Biochemist: The target is a Rad52/22 family double-strand break repair protein: MTNLAHWDRFADIDPQFTKPITGKQYKGTSPNPQYVIRCLTEMFGPVGHGFGWDVVAEDFIPLGDEVLHWCRIKFWHTDRSNTFDAYGQTKALMKTRNGMMMDEDAPKKSLTDAIIKAASQIGIAANIFLGRWDDQKHVAKVEAEYRAEDRKAEADAAQIAIDSLNSAATIEAMAAIWSDLPRNIQADRRVIAAKDQRKNELQPKAAA

The starting minibinder is: MTAREILIRYFIARLRYLIRRRRDSGDDDEEERESWRRQMSVAIRRLSRLSDGEEVRELAREFRQYL

In silico complex, binder last:
Amino acid sequence: MTNLAHWDRFADIDPQFTKPITGKQYKGTSPNPQYVIRCLTEMFGPVGHGFGWDVVAEDFIPLGDEVLHWCRIKFWHTDRSNTFDAYGQTKALMKTRNGMMMDEDAPKKSLTDAIIKAASQIGIAANIFLGRWDDQKHVAKVEAEYRAEDRKAEADAAQIAIDSLNSAATIEAMAAIWSDLPRNIQADRRVIAAKDQRKNELQPKAAA
Amino acid sequence: MTAREILIRYFIARLRYLIRRRRDSGDDDEEERESWRRQMSVAIRRLSRLSDGEEVRELAREFRQYL
């Protein structure tokens, strides 16, 4: 097992779960926090079981006229005793052109930021943070790869559905299999053809 | 405005927000009540430590009565 096994799995995340960072300070791409949790879940199992964190410190500090909230978490995956720290931060009070604005969710946002930072230390979305997503050809390749994976998963699910329909012994069993299929699989022309063929095979033939 | 003055104003505003949030939620949500109490306590403690006058100190005592 290589030391980069976890890193390489999600170093490039699915671009459909990202959005551009808006603003003037820098250009970049932001991963969706729920998608980051999904990646962790896929790698290690459910939150609390395969990975987790504890908030070990937080505070509000002044930065000029503004207020920063920060937190430090202890993050673990696989073995609860093997932890590492990550920091998150949010402007809890920010100067805008319309005056001072308070972000009431600052502690929650700091925690989310800390979790994303911890995930990046494991490798999730690492190629965004390494600057590789500045190359639009690279991002297009990543998107094509994820879409190809989606098509393969759909084709595999369609084949499983076809095999199940073909093995149904009665019209009632076939109909139950069909009704439980996801709508995108029900729309697949090969699955529809298999359903129609099996229905015909299981129907009593009219007497000549 | 000094750093201390900014934090005092911020914690007063935050405490007023937390009181409003508590009034808008029900009493029967034990998890929300515990989270709210913790957040109130942190902000009150910070406001008390920043106080150098009776006016702010008295306000901190008033906020504590909501606990």
């Amino acid at each position: 097992m290589t030391n980069l096994a976890h890193w390489d799995r999600f170093a490039d995340i699915d671009p459909q779960f990202t959005k551009p960072i808006t603003g003037k300070q820098y250009k970049g791409t932001s991963p969706n926090p729920q998608y980051v949790i999904r990646c962790l879940t896929e790698m290690f199992g459910p939150v609390g079981h395969g990975f987790g964190w504890d908030v070990v410190a937080e505070d509000f500090i002044p930065l000029g006229d503004e207020v920063l909230h920060w937190c430090r978490i202890k993050f673990w995956h696989t073995d609860r005793s093997n932890t590492f720290d990550a920091y998150g931060q949010t402007k809890a009070l920010m100067k805008t052109r319309n005056g001072m604005m308070m972000d009431e969710d600052a502690p929650k946002k700091s925690l989310t930021d800390a979790i994303i930072k911890a995930a990046s230390q494991i490798g999730i979305a690492a190629n965004i943070f390494l600057g590789r997503w500045d190359d639009q050809k690279h991002v297009a390749k990543v998107e094509a790869e994820y879409r190809a994976e989606d098509r393969k998963a759909e084709a595999d699910a369609a084949q499983i559905a076809i095999d199940s329909l073909n093995s149904a012994a009665t019209i009632e069993a076939m109909a139950a299999i069909w009704s439980d299929l996801p709508r995108n699989i029900q729309a697949d022309r090969r699955v529809i053809a298999a359903k129609d063929q099996r229905k015909n095979e299981l129907q009593p033939k009219a007497a000549a | 405005m000094t750093a201390r003055e900014i934090l005092i104003r911020y914690f007063i505003a935050r405490l007023r927000y937390l009181i409003r949030r508590r009034r808008d939620s029900g009493d029967d949500d034990e998890e929300e009540r515990e989270s709210w109490r913790r957040q109130m306590s942190v902000a009150i403690r910070r406001l008390s430590r920043l106080s150098d006058g009776e006016e702010v100190r008295e306000l901190a005592r008033e906020f504590r009565q909501y606990l």

Structural biologist: Every structure, and every gain or loss of binding, is computed rather than measured.

Biochemist: Sort Y10F with L67S into a bin: stronger binder, weaker binder, or no change.

Structural biologist: Weaker, by prediction. The binder's Tyr10, in helix 1, lies against target Phe60, Ala92, Leu93 and Met102, while its terminal Leu67 has no lasting contact. The edited binder cannot be placed reliably, so the cause is unclear. The start remains the running best.

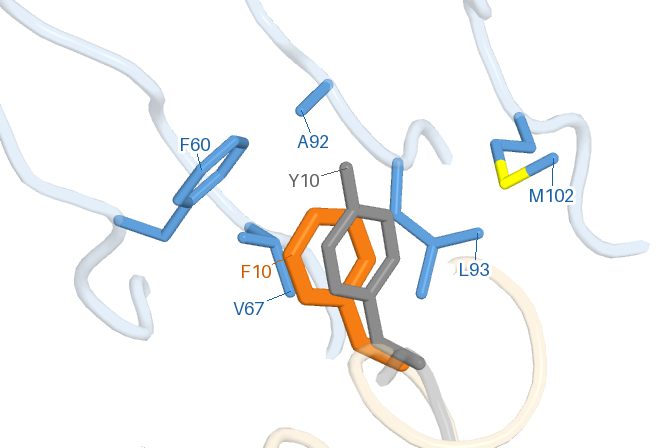
Y10F overlaid on the earlier pose, with the old side chain gray, the new orange, and target residues including Phe60 and Met102 blue. Dashes in these pictures mark polar contacts in a single prediction; only those that persist from model to model count as bonds in the text.

Biochemist: In what direction, if any, would R14Y, W36Y and V42L move binding?

Structural biologist: Downward, as modelled. Binder Arg14 only grazes target Met102, Glu104 and Pro107, and the binder's Trp36 and Val42, in helix 2, make no consistent contact. No dependable pose emerges to explain the loss, and the edits are dropped.

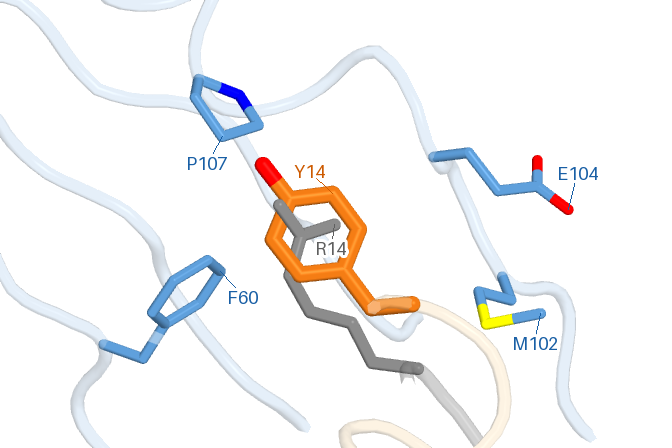
R14Y with target Phe60, Met102, Glu104 and Pro107.

Biochemist: I only have budget for designs that improve binding. Does Y10F with V42L qualify?

Structural biologist: It qualifies; predicted binding rises greatly. Binder Phe10 keeps the tyrosine's partners and adds target Val67, while binder Leu42 reaches target Glu58 and Phe60. The binder's Arg14 and Gln39 also settle against target Pro107. Losing the hydroxyl probably suits this nonpolar patch, and leucine extends farther than valine. Neither edit earns sole credit, and each also appears in a losing design. This becomes the running best.

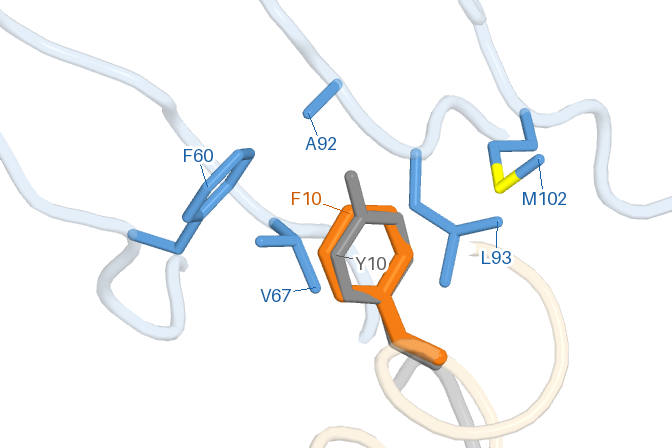
Y10F with target Phe60, Val67, Ala92, Leu93 and Met102.

Biochemist: Is F10L with L42I stronger, weaker or unchanged?

Structural biologist: Predicted to be much weaker, with no reliable pose. The binder loses its ring on the nonpolar patch, and isoleucine, branching nearer the backbone, may fit less well against target Glu58 and Phe60. Hydrophobicity alone seems insufficient.

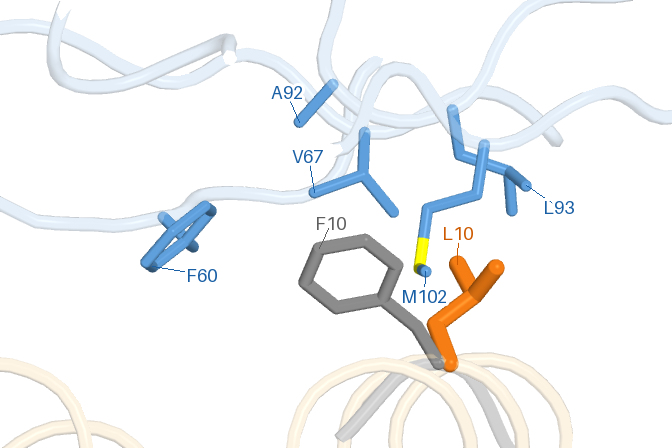
F10L overlaid on the earlier pose, near target Phe60, Val67 and Leu93.

Biochemist: Which way would R14K and R20H move binding?

Structural biologist: Sharply downward in the prediction. In the running best, Arg14 touches target Phe60 and Pro107 and hydrogen-bonds to the target's Glu104 backbone. The edited binder sits differently, and its Lys14 holds no stable contact; its position 20 has none before or after. Lysine keeps the charge, so arginine's flat, hydrogen-bonding tip may be what matters.

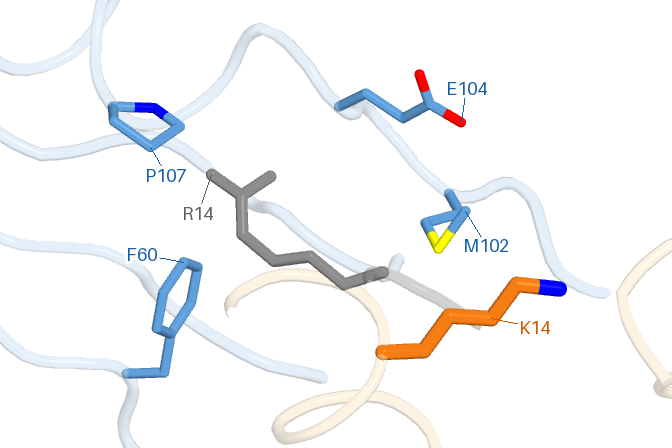
R14K with target Phe60, Glu104 and Pro107.

Biochemist: Do F10M, Q39S and L42M earn a place in my budget?

Structural biologist: They don't; computed binding falls steeply. Binder Gln39 hydrogen-bonds to target Glu58 and rests on target Pro107, which serine may be too short to do. Flexible methionines may also fit less snugly around target Phe60. Without a trustworthy pose, these remain inferences.

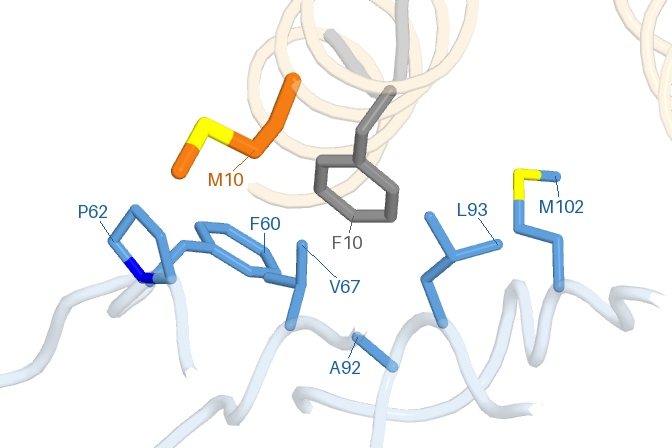
F10M with target Phe60, Val67 and Met102.

Biochemist: Which bin takes F11Q with R14E?

Structural biologist: Much weaker, as modelled, with no settled placement. Binder Phe11 lies against target Phe60, a surface probably ill suited to polar glutamine. Glutamate at binder position 14 reverses the charge near target Glu104 and cannot donate arginine's hydrogen bond. Either edit could be responsible.

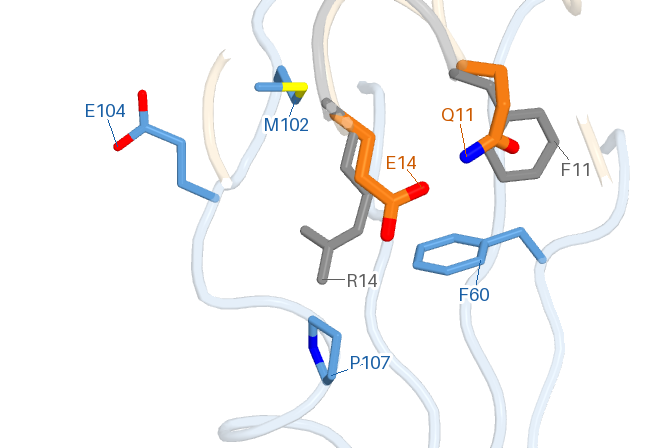
R14E and F11Q overlaid on the earlier pose, near target Phe60 and Glu104.

Biochemist: Where would A3I and R46N send binding?

Structural biologist: Far downward, by prediction, leaving the pose uncertain. Binder Arg46, in helix 2, forms a salt bridge with target Asp59 and a hydrogen bond to the target's Phe60 backbone. Short, neutral asparagine cannot supply that bridge. Isoleucine might also crowd target Pro62, where binder Ala3 rests.

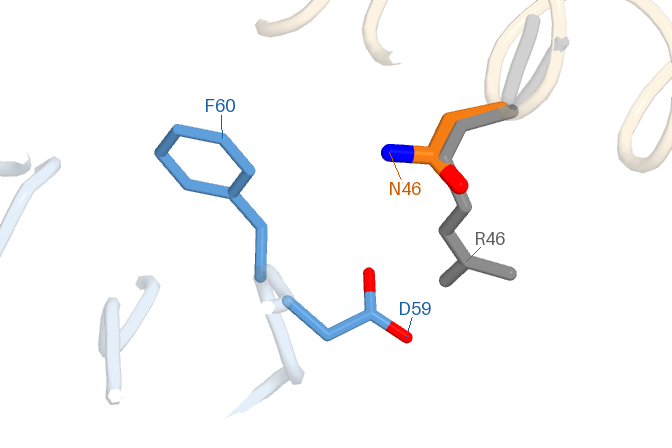
R46N overlaid on the earlier pose, near target Asp59 and Phe60.

Biochemist: Does F11L with L42H qualify as an improvement?

Structural biologist: It doesn't; expected binding drops greatly. The binder's Phe11 and Leu42 meet target Phe60 from different helices. A smaller side chain at the first and a polar ring at the second may loosen that grip, though no clear pose shows it.

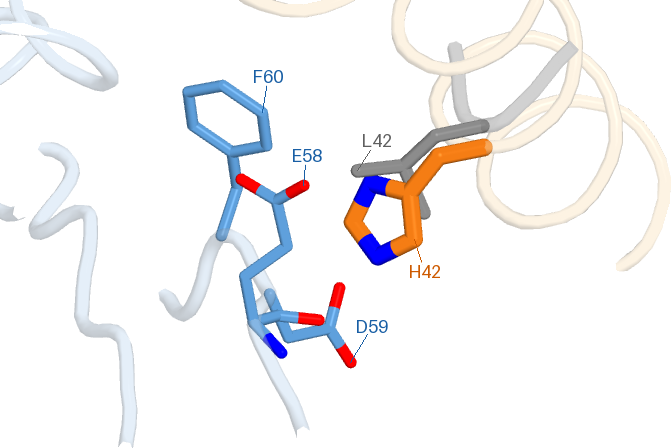
L42H overlaid on the earlier pose, near target Glu58, Asp59 and Phe60.

Biochemist: How would you sort L7W, Y17F and L42S?

Structural biologist: As a much weaker predicted binder, with unresolved placement. Binder Leu7 sits against target Pro62 and Val67, where tryptophan may be too bulky. Binder Tyr17, touching target Met102 and Glu104, loses its hydroxyl, and serine offers little to replace leucine against target Phe60. The effects cannot be separated.

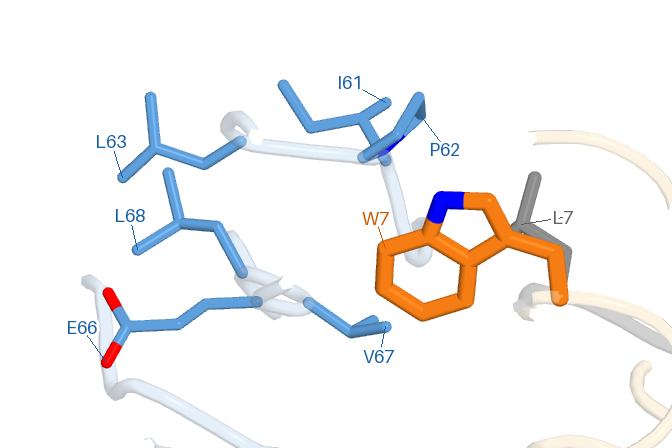
L7W overlaid on the earlier pose, near target Pro62 and Val67.

Biochemist: In what direction do R14A, Q39M and R46K take binding?

Structural biologist: Steeply downward, as computed, without a convincing pose. The original side chains hydrogen-bond to the target's Glu104, Glu58 and Phe60, respectively. Alanine and methionine cannot replace those donors, and lysine might pair with target Asp59 yet miss the neighbouring backbone.

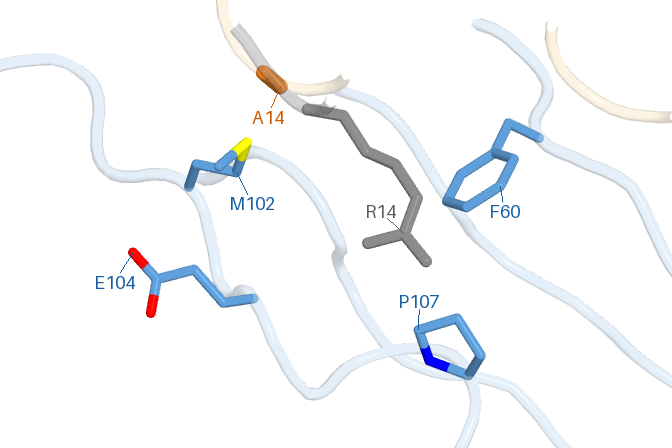
R14A overlaid on the earlier pose, near target Phe60, Glu104 and Pro107.

Biochemist: Would F10Y, F11Y and Q39S merit my budget?

Structural biologist: No; predicted binding is far lower, and the pose is doubtful. Both binder rings beside target Phe60 gain hydroxyls that may be costly to bury, while serine probably falls short of target Glu58. The starting design does dock with its Tyr10, so that residue need not prevent docking.

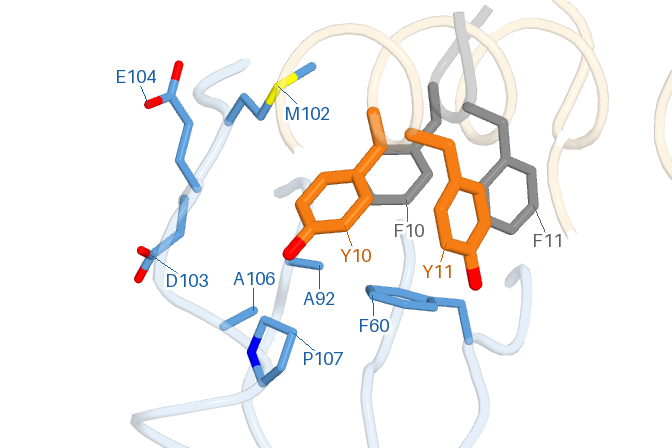
F10Y and F11Y with target Phe60, Ala92, Met102 and Pro107.

Biochemist: Stronger, weaker or no change for F10L with R46H?

Structural biologist: Much weaker in the model, with no dependable placement. The binder again loses its ring on the nonpolar patch, and histidine, shorter and mostly neutral, is unlikely to keep arginine's salt bridge to target Asp59.

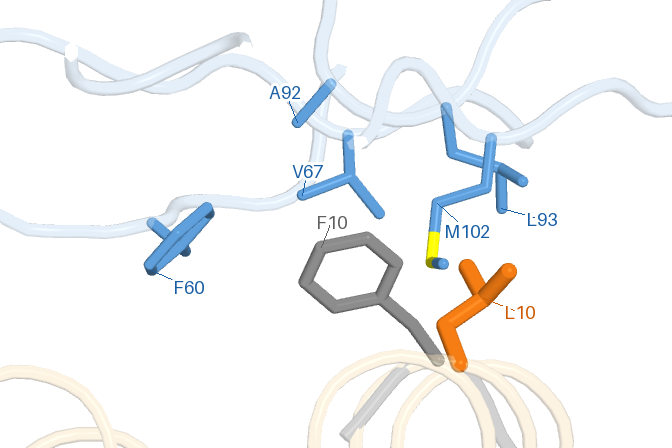
F10L overlaid on the earlier pose, near target Phe60, Ala92 and Met102.

Biochemist: Which way, if any, does binding go with I6L and R46Y?

Structural biologist: Far downward, by prediction. Leucine reshapes binder Ile6, which touches target Asp65, and tyrosine removes the positive charge facing target Asp59. The latter seems more disruptive, but the pose is uncertain and neither edit is isolated.

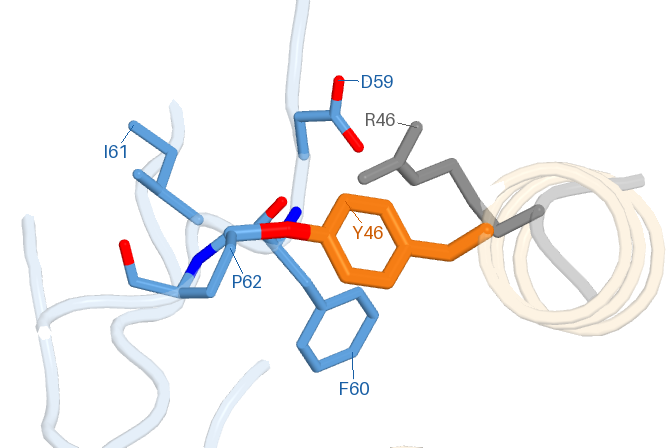
R46Y with target Asp59, Phe60, Ile61 and Pro62.

Biochemist: Do I6V, L7F and F10H make the cut?

Structural biologist: They don't; modelled binding falls greatly. The binder shifts: its Val6 leaves target Asp65 and merely brushes Val67 and Leu93. Its Phe7 trades target Pro62 and Val67 for Phe60, Ala92, Met102 and Asp103, while its His10 meets target Leu93 and Met100. The new phenylalanine takes over much of the old one's site, suggesting that this patch prefers a nonpolar ring.

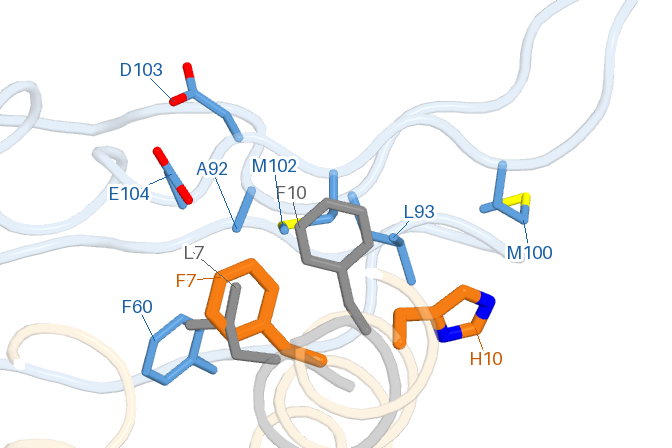
L7F and F10H near target Phe60, Leu93 and Met102, with the old binder overlaid on the new pose.

Biochemist: Into which bin go A3S, R4Q and S35E?

Structural biologist: Stronger binder, by prediction, so these edits are kept. Binder Ser3 rests on target Pro62 as alanine does, and binder positions 4 and 35 have no persistent target contact before or after. The contacts do not explain the gain.

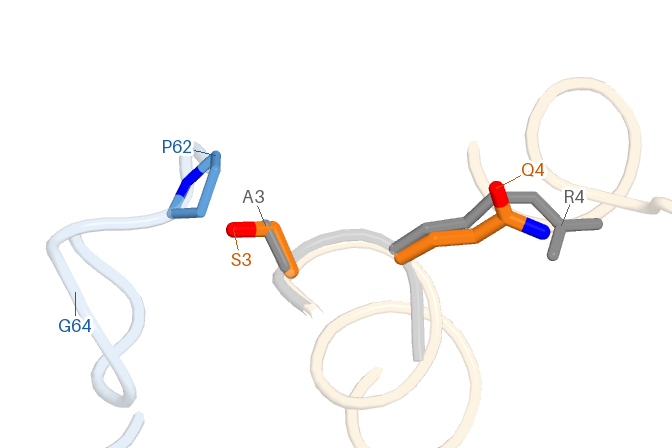
A3S and R4Q with target Pro62 and Gly64.

Biochemist: Which design is best overall?

Structural biologist: The one carrying A3S, R4Q, Y10F, S35E and V42L, predicted to bind far better than the start: MTSQEILIRFFIARLRYLIRRRRDSGDDDEEEREEWRRQMSLAIRRLSRLSDGEEVRELAREFRQYL

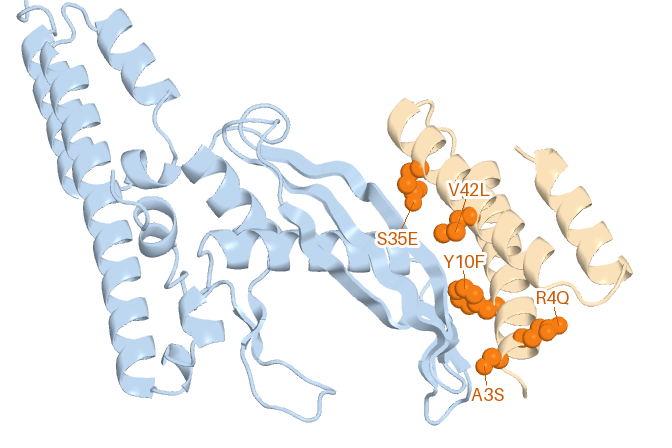
The final complex, with the target pale blue, the binder pale orange, and side chains differing from the start as orange spheres.

Biochemist: What does this target want from a binder?

Structural biologist: The predictions favor a nonpolar cluster around target Phe60, made of binder Phe10, Phe11 and Leu42. Around it they favor long hydrogen-bonding side chains: binder Arg14 to the target's Glu104 backbone, Gln39 to target Glu58, and Arg46 to target Asp59 and the Phe60 backbone. At the edges, the binder keeps a small residue at position 3 and Leu7 against target Pro62, Ile6 against target Asp65, and Tyr17 against target Glu104.

Because the edits come in groups, each preference is an inference. Together, the predictions argue against shrinking or reshaping the cluster, making it polar, or replacing Arg14 or Arg46 in the binder, even with lysine.